The starting design is a 118-residue nanobody modelled against a HicB family protein from Paenibacillus. It lies across several of the target's strands and their neighbouring loops, making contact mainly through CDR2, CDR3 and part of its framework.

Target sequence: MAVKHRIKCDGSEVMVREEEGSYILSIQASSNPLGFGSLLEAFPNQDEAVRAAEKFCMMLAVAKERGYYLENGYFVKPEKERIPVNVCLQQDELTEESWIIRLERV

Starting nanobody: QVQLVESGGGLVQAGGSLRLSCAASGFTDSYALMAWFRRAPGKEREFVAAIFLNGGRTFYTDSVKGRFTISRDHAKNTVSLQMNSLRPEDTAVYYCATLNYDQPRYYWGQGTRVTVSA

A model of the two together, with the target as the first chain:
């Protein structure tokens, strides 16, 4: 089990760890670096995981500005439908603009 | 309390098919995905396929793409691995595993043996 990549984003640290040929993307608060953090996604190769980590950092920053927080693999905001992180990370065409539209949907 | 029980292993000739199943008990919202790994004789365990329980996205290692299909039957609370066009190098003990949101490390079943004869 080894950390392959780290990104510091918005008061948190996003990590890619390898476990038996699976690449696990997780997030941990920078002020509390204990354990393995919380799961975001898993990938069959490192390149996909690293690209997803960078994409997630943009997604997280934009979502937090709009009052969302993370809970068990979802972006959550009171009175809004929960948004699964893994589904959004899979969208190759997701841009900052389209992500904002998704977050502001009723 | 979580238990993962694999089934469907056996002996099959090369070119044949086999379907593995994994039954999960104690299933909770904290499970993020279910996966299959395998360990061939004398080798380390390796990733084969995974399916996210939320959204249903699937992942495969390159050597099985196009031959193996992972699927979930939510009504039966099972995950299956359909293995087609089997080759002798697919011989291994196959393990079901789950990855939790709160502590993202794999939790393992006991394994089921698959032998592919030439």
């Amino acid at each position: 089990m080894a950390v392959k990549h780290r990104i510091k984003c918005d008061g948190s640290e996003v990590m890619v760890r390898e476990e038996e040929g699976s690449y696990i993307l997780s997030i941990q608060a920078s002020s509390n670096p204990l354990g393995f953090g919380s799961l975001l996604e898993a990938f069959p190769n490192q390149d996909e995981a690293v690209r997803a980590a960078e994409k997630f950092c943009m997604m997280l920053a934009v979502a937090k500005e709009r009052g969302y927080y993370l809970e068990n693999g979802y972006f959550v905001k009171p009175e809004k439908e929960r948004i699964p992180v893994n589904v959004c990370l899979q969208q190759d065409e997701l841009t900052e603009e389209s992500w904002i539209i998704r977050l502001e949907r009723v | 309390q979580v238990q993962l029980v694999e089934s469907g292993g056996g002996l099959v000739q090369a070119g044949g098919s086999l379907r593995l199943s994994c039954a999960a008990s104690g299933f909770t919202d904290s499970y993020a995905l279910m996966a299959w790994f395998r360990r061939a004789p004398g080798k380390e365990r390796e990733f084969v396929a995974a399916i996210f329980l939320n959204g249903g996205r699937t992942f495969y290692t390159d050597s099985v793409k196009g031959r193996f299909t992972i699927s979930r039957d939510h009504a039966k609370n099972t995950v299956s691995l359909q293995m087609n066009s089997l080759r002798p190098e697919d011989t291994a003990v196959y393990y079901c595993a789950t990855l939790n949101y709160d502590q993202p490390r794999y939790y393992w079943g006991q394994g089921t043996r698959v032998t592919v004869s030439a």

In CDR2, Phe52 and Phe59 cover the target's stretch from Glu41 to Pro44. In CDR3, Leu99, Tyr101 and Pro104 gather around the target's Leu39, while Tyr106 rests on its Glu19 and Ser22. Framework residues Phe37, Arg45 and Trp108 meet the target's Glu20, with the arginine forming a salt bridge.

Every structure and every effect on binding described here comes from computation, not from an experiment. Each mutant is built on the best design so far, called the reference, and is compared with it.

The predicted change in binding for Pro104Ala is a decrease. This CDR3 proline lies against the target's Phe36, Gly37 and Leu39, and its backbone forms a hydrogen bond with the target's Arg17. The alanine mutant has no reliable bound pose. A proline ring offers nonpolar surface and restrains the backbone, and either loss could matter here. The starting design remains the reference.

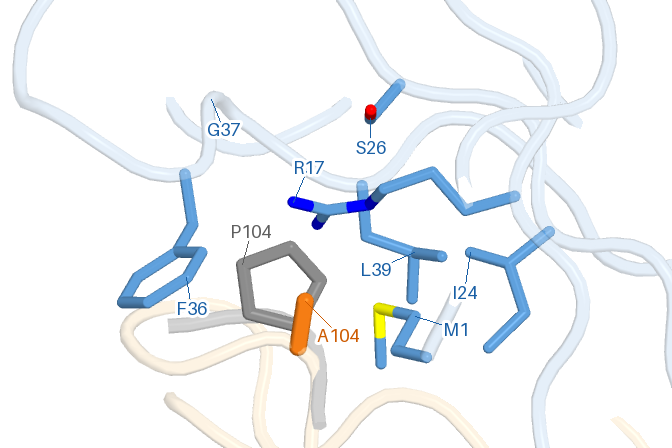
Pro104Ala, with the old side chain in gray, the new one in orange and target residues, including Arg17, Phe36, Gly37 and Leu39, in blue. Only one of the repeated predictions is pictured each time, with dashes for its possible hydrogen bonds; only those that persist from model to model count as bonds in the text.

If the binder acquires Leu33Ala, the complex is expected to be more stable. Leu33, in CDR1, only grazes the target's Ala42, and alanine makes no lasting contact. The differences appear elsewhere: the binder's Phe47 gains contact with the target's Ser22, its Arg57 meets the target's Phe43, and its Tyr106 takes over from Leu99 against the target's Ile24. Trimming the side chain may give these residues room to settle. This mutant becomes the reference.

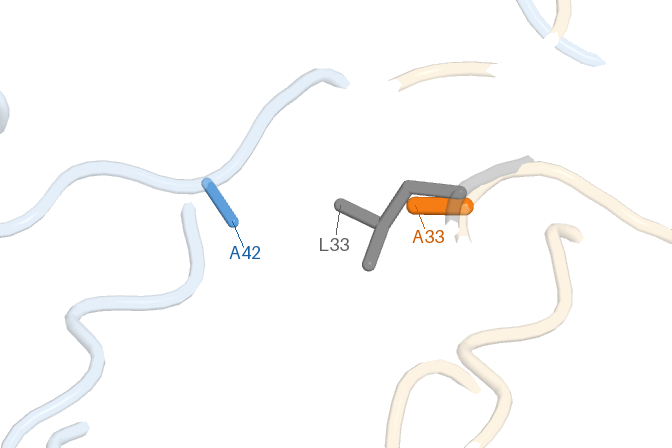
Leu33Ala in CDR1, shown with the target's Ala42.

Introducing Phe52Asp is predicted to lower binding sharply. In the reference, this CDR2 ring sits on the target's Leu39, Glu41 and Ala42, whereas the mutant cannot be placed with confidence. Aspartate removes a broad nonpolar face and would bring a negative charge close to Glu41, both plausible costs. Phe52 stays.

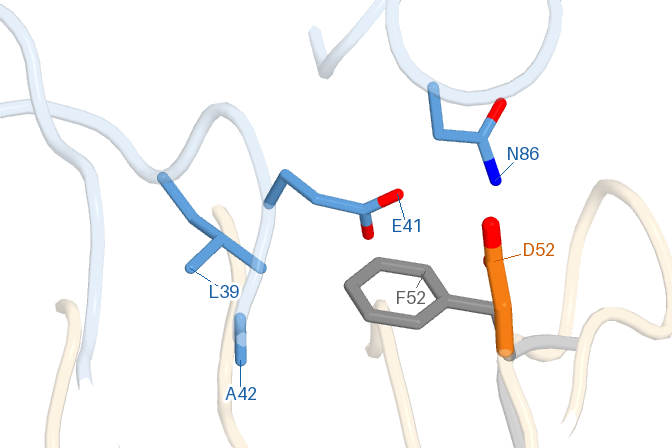
Phe52Asp laid onto the reference pose, beside the target's Leu39, Glu41, Ala42 and Asn86.

When you put Phe52Tyr into the binder, predicted affinity falls steeply. Tyrosine keeps the ring that covers the target's Leu39, Glu41 and Ala42, yet no dependable pose emerges. Charge and loss of the ring therefore cannot be the whole story at this position. The site seems to suit a purely nonpolar ring, perhaps because a polar group is costly to bury there, and the mutation is dropped.

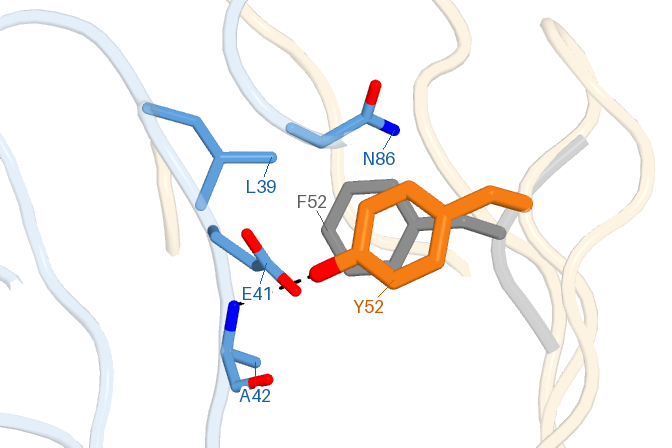
Phe52Tyr, shown with the target's Leu39, Glu41, Ala42 and Asn86.

Carrying Pro104Asn, the binder is expected to attach much less firmly. The reference proline touches the target all along the run from Phe36 to Leu39, and with asparagine the binding mode becomes uncertain. A small nonpolar replacement and a polar one have now both lost ground, which suggests that proline's particular shape and stiffness are what count. The proline is kept.

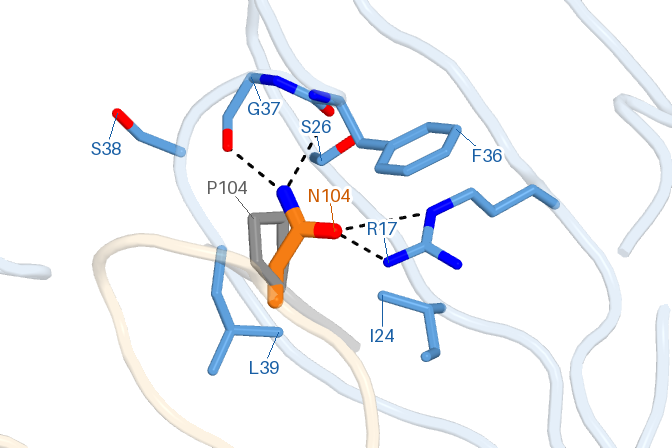
Pro104Asn among the target's Arg17, Ile24, Ser26 and Phe36 through Leu39.

For Phe59Tyr, the computed effect on binding is a large decrease. Phe59 in CDR2 rests against the target's Ala42, Phe43 and Pro44, and the mutant has no well-defined position on the target. The added hydroxyl may crowd this nonpolar patch, or give up its water without adequate compensation. The reference is unchanged.

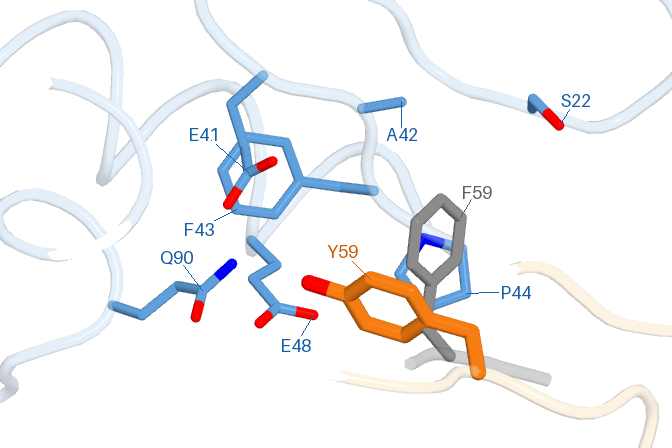
Phe59Tyr, with target residues including Ala42, Phe43, Pro44 and Gln90.

Should the binder take on Gly55Glu, the modelled complex is far less stable. This CDR2 glycine just brushes the target's Val87, and the glutamate mutant yields no trustworthy pose. Such a faint contact does not explain the drop. The loop may need a backbone conformation that glycine adopts easily, or may lack room for a long, charged side chain. Gly55 is retained.

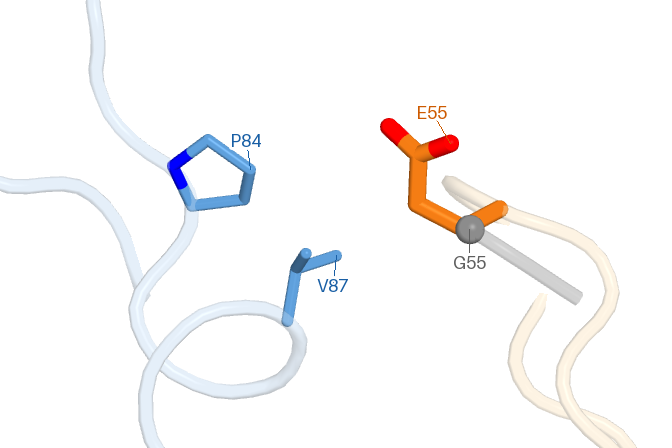
Gly55Glu near the target's Pro84 and Val87.

Introducing Tyr31Ile is predicted to raise binding substantially. Neither tyrosine nor isoleucine makes a persistent contact with the target from this CDR1 position, and the contact gained is elsewhere, between the binder's Arg105 and the target's Met1. That hardly accounts for so large a gain, though an indirect effect on loop shape is possible. The new reference carries Leu33Ala + Tyr31Ile.

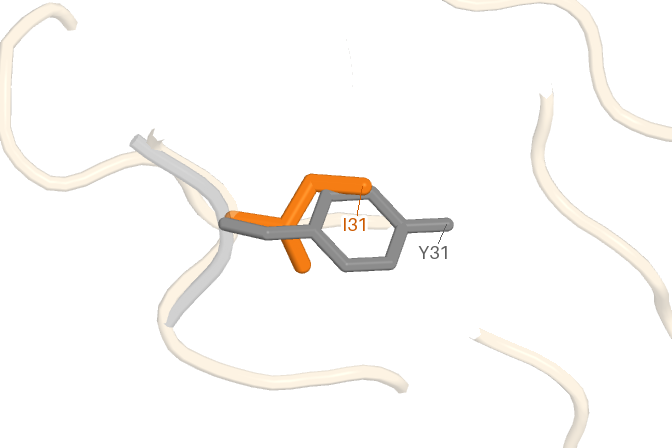
Tyr31Ile in CDR1, with no target residue close enough to be drawn.

When you put Phe52Tyr into this new reference, computed affinity falls a long way. This time there is a pose to inspect. Tyrosine still touches the target's Glu41 and forms a hydrogen bond to the backbone of Ala42, but it gives up phenylalanine's packing against Leu39 and Ala42.

The framework also slips. The binder's Arg45 stops packing against the target's Glu20, and its Phe47 loses both a backbone hydrogen bond to that glutamate and contact with the adjacent Gly21. The new hydrogen bond apparently does not repay the disturbance, so Phe52 remains.

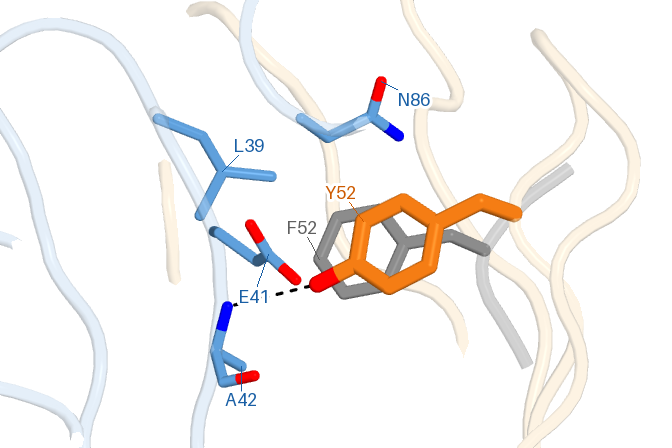
Phe52Tyr in the design carrying Ile31, with the target's Leu39, Glu41, Ala42 and Asn86.

Carrying Asn54Val + Tyr101Gln, the binder is predicted to attach more firmly. In CDR2, valine loses asparagine's hydrogen bond to the target's Tyr74 but keeps the backbone bond to its Asn86. In CDR3, glutamine preserves the backbone pairing with the target's Leu39 and the contact with Asn72. It trades tyrosine's packing on Leu39 and Gly73 for hydrogen bonds to the target's Ser38 and the backbone of Leu39.

Nearby, the binder's Gln103 gains contact with the target's Gly35 and Phe36, including a hydrogen bond to the Phe36 backbone, while Pro104 loses touch with the target's Ser26. A slender amide plausibly suits the exposed edge of a strand, but the two mutations arrive together and neither can be credited alone. Both join the reference.

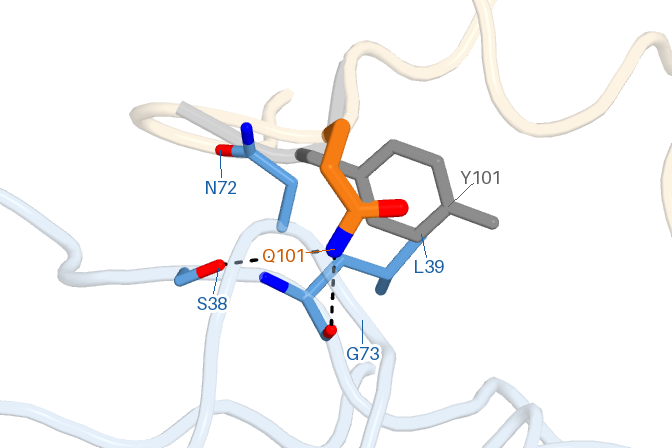
Tyr101Gln beside the target's Ser38, Leu39, Asn72 and Gly73.

The predicted change in binding for Leu99Val + Asp102Gln is a large decrease. Both positions are in CDR3, where Leu99 leans on the target's Leu39 and Asp102 only skims its Gly37. The double mutant has no convincing pose. The shorter valine may fail to reach Leu39, or the aspartate may help shape the loop, and this mutant cannot separate those possibilities. Neither mutation is kept.

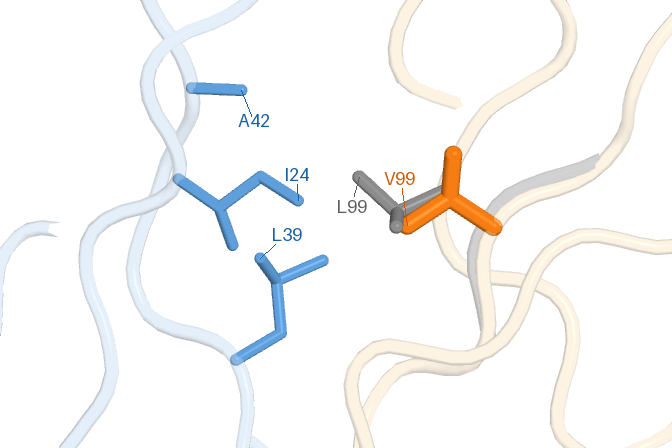
Leu99Val laid onto the reference pose, with the target's Ile24, Leu39 and Ala42.

If the binder acquires Phe52Tyr with Val54 and Gln101 in place, the complex is expected to be much less stable. Phenylalanine still covers the target's Leu39, Glu41 and Ala42 in the reference, while the tyrosine version cannot be reliably positioned and is set aside. The same result in three backgrounds points to a preference of the site itself.

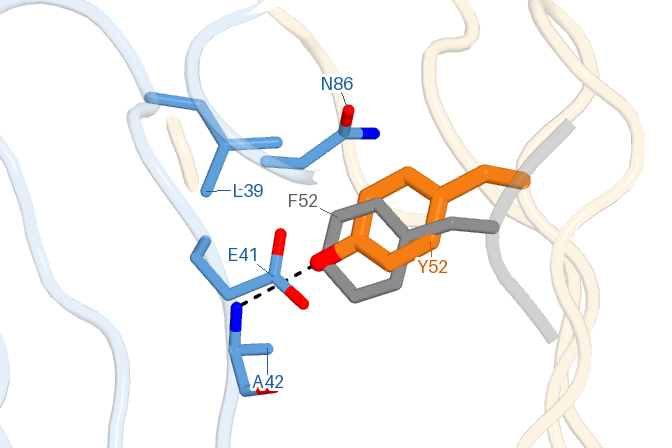
Phe52Tyr in the design carrying Val54 and Gln101, with the target's Leu39, Glu41, Ala42 and Asn86.

Introducing Gln103Trp is predicted to lower binding. This CDR3 glutamine lies along the target's Gly35 and Phe36, and its side chain forms hydrogen bonds to the backbone of Phe36 and Gly37. Tryptophan keeps the Phe36 contact and the main-chain pairing with Gly37, but loses the side-chain bonds and the Gly35 contact.

Although the binder's Pro104 picks up the target's Gly37, its Gln101 loses the hydrogen bond to Ser38, and its Phe52 and Arg57 come away from the target's Leu39 and Phe43, respectively. This glycine-rich target loop seems better served by an amide than by a bulky ring. Gln103 stays.

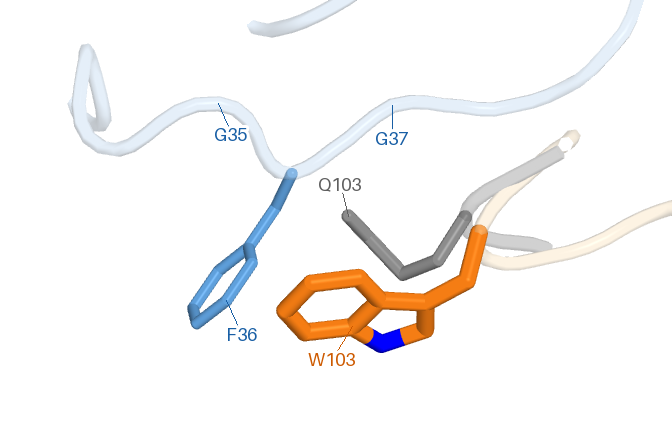
Gln103Trp next to the target's Gly35, Phe36 and Gly37.

When you put Asp102Pro into the binder, modelled affinity drops sharply. The aspartate has only a glancing contact with the target's Gly37, and the mutant's pose is uncertain, so contacts explain little. Proline removes a backbone NH and restricts the chain, which could misalign the binder's Gln101 and Gln103. The aspartate itself may also matter, since the earlier double mutant replaced it too. The mutation is discarded.

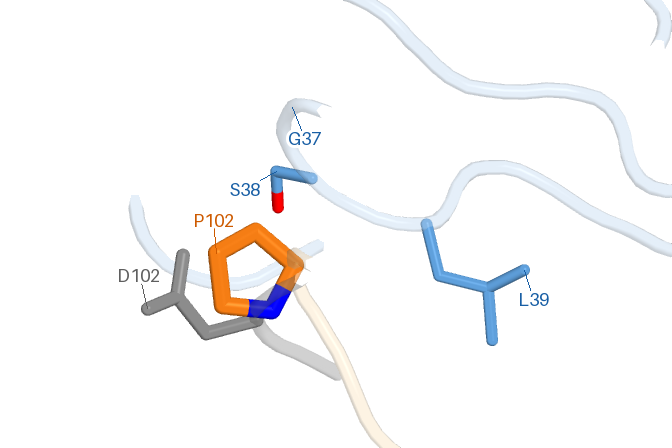
Asp102Pro laid onto the reference pose, near the target's Gly37, Ser38 and Leu39.

Carrying Val54Trp + Asn100Ile, the binder is expected to hold the target far less firmly. Val54 in CDR2 has a backbone hydrogen bond to the target's Asn86, and Asn100 in CDR3 scarcely reaches its Leu39. No clear binding mode is found for the pair. Tryptophan could be too large, or isoleucine could disturb CDR3, but the blame cannot be assigned and both are left out.

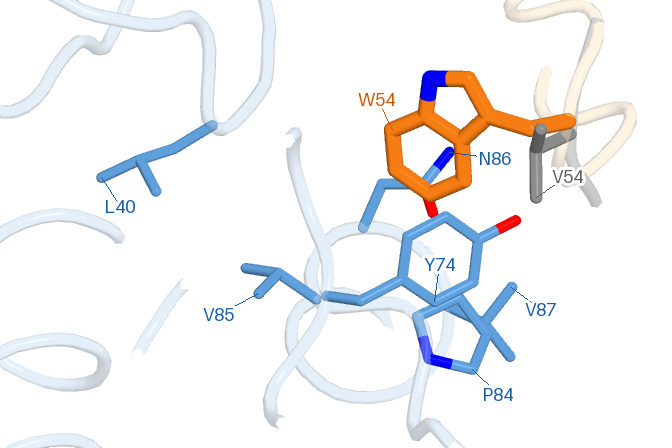
Val54Trp laid onto the reference pose, with target residues including Tyr74, Pro84, Asn86 and Val87.

For Tyr106Leu, the computed change in binding is a large decrease. This CDR3 tyrosine packs against the target's Glu19, Ser22 and Ile24, with a hydrogen bond to Ser22 and a backbone bond to Glu19. The leucine mutant lacks a reliable pose. Leucine offers neither the flat ring nor the hydroxyl, and this partly polar patch probably makes use of both. Tyr106 is kept.

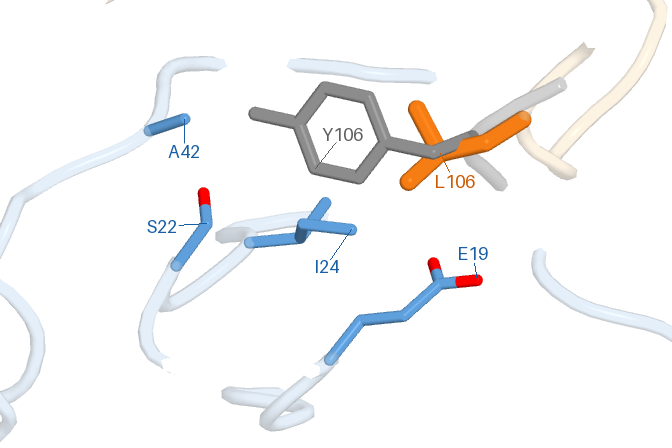
Tyr106Leu laid onto the reference pose, with the target's Glu19, Ser22, Ile24 and Ala42.

The best design overall carries Tyr31Ile + Leu33Ala + Asn54Val + Tyr101Gln. It is predicted to bind far better than the starting nanobody, and its interface is modelled with confidence.

Final nanobody: QVQLVESGGGLVQAGGSLRLSCAASGFTDSIAAMAWFRRAPGKEREFVAAIFLVGGRTFYTDSVKGRFTISRDHAKNTVSLQMNSLRPEDTAVYYCATLNQDQPRYYWGQGTRVTVSA

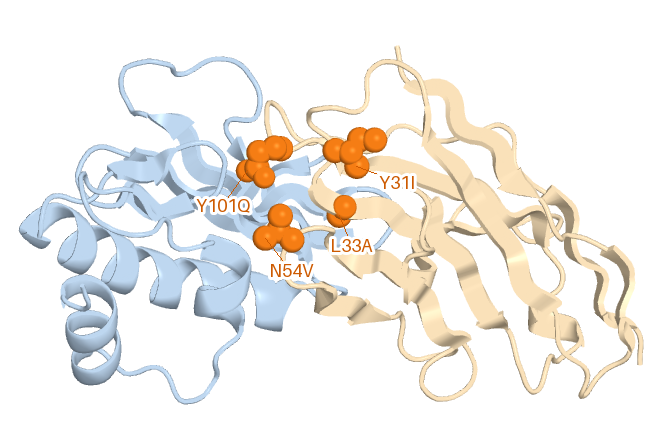
The whole final complex, with the target in pale blue, the binder in pale orange and the side chains that differ from the start as orange spheres.

Against this target, the predictions favor phenylalanine at binder positions 52 and 59, covering the target's Leu39 and Glu41 through Pro44. In CDR3 they favor a glutamine at 103 that bonds to the target's backbone, a proline at 104 against its Phe36 and Leu39, and a tyrosine at 106 over its Ser22. Gln101, favored together with Val54, extends the hydrogen bonding to the target's Ser38 and Leu39. The framework's Phe37, Arg45, Phe47 and Trp108 surround the target's Glu20, although no mutant tests them.

At the margins, the predictions favor Ile31 and Ala33 over the larger originals, and glycine over glutamate at 55, even though these positions make little or no direct contact. They argue against adding a hydroxyl to either CDR2 phenylalanine, placing an acid at 52, putting proline at 102 or tryptophan at 103, and giving up the rings at 104 and 106.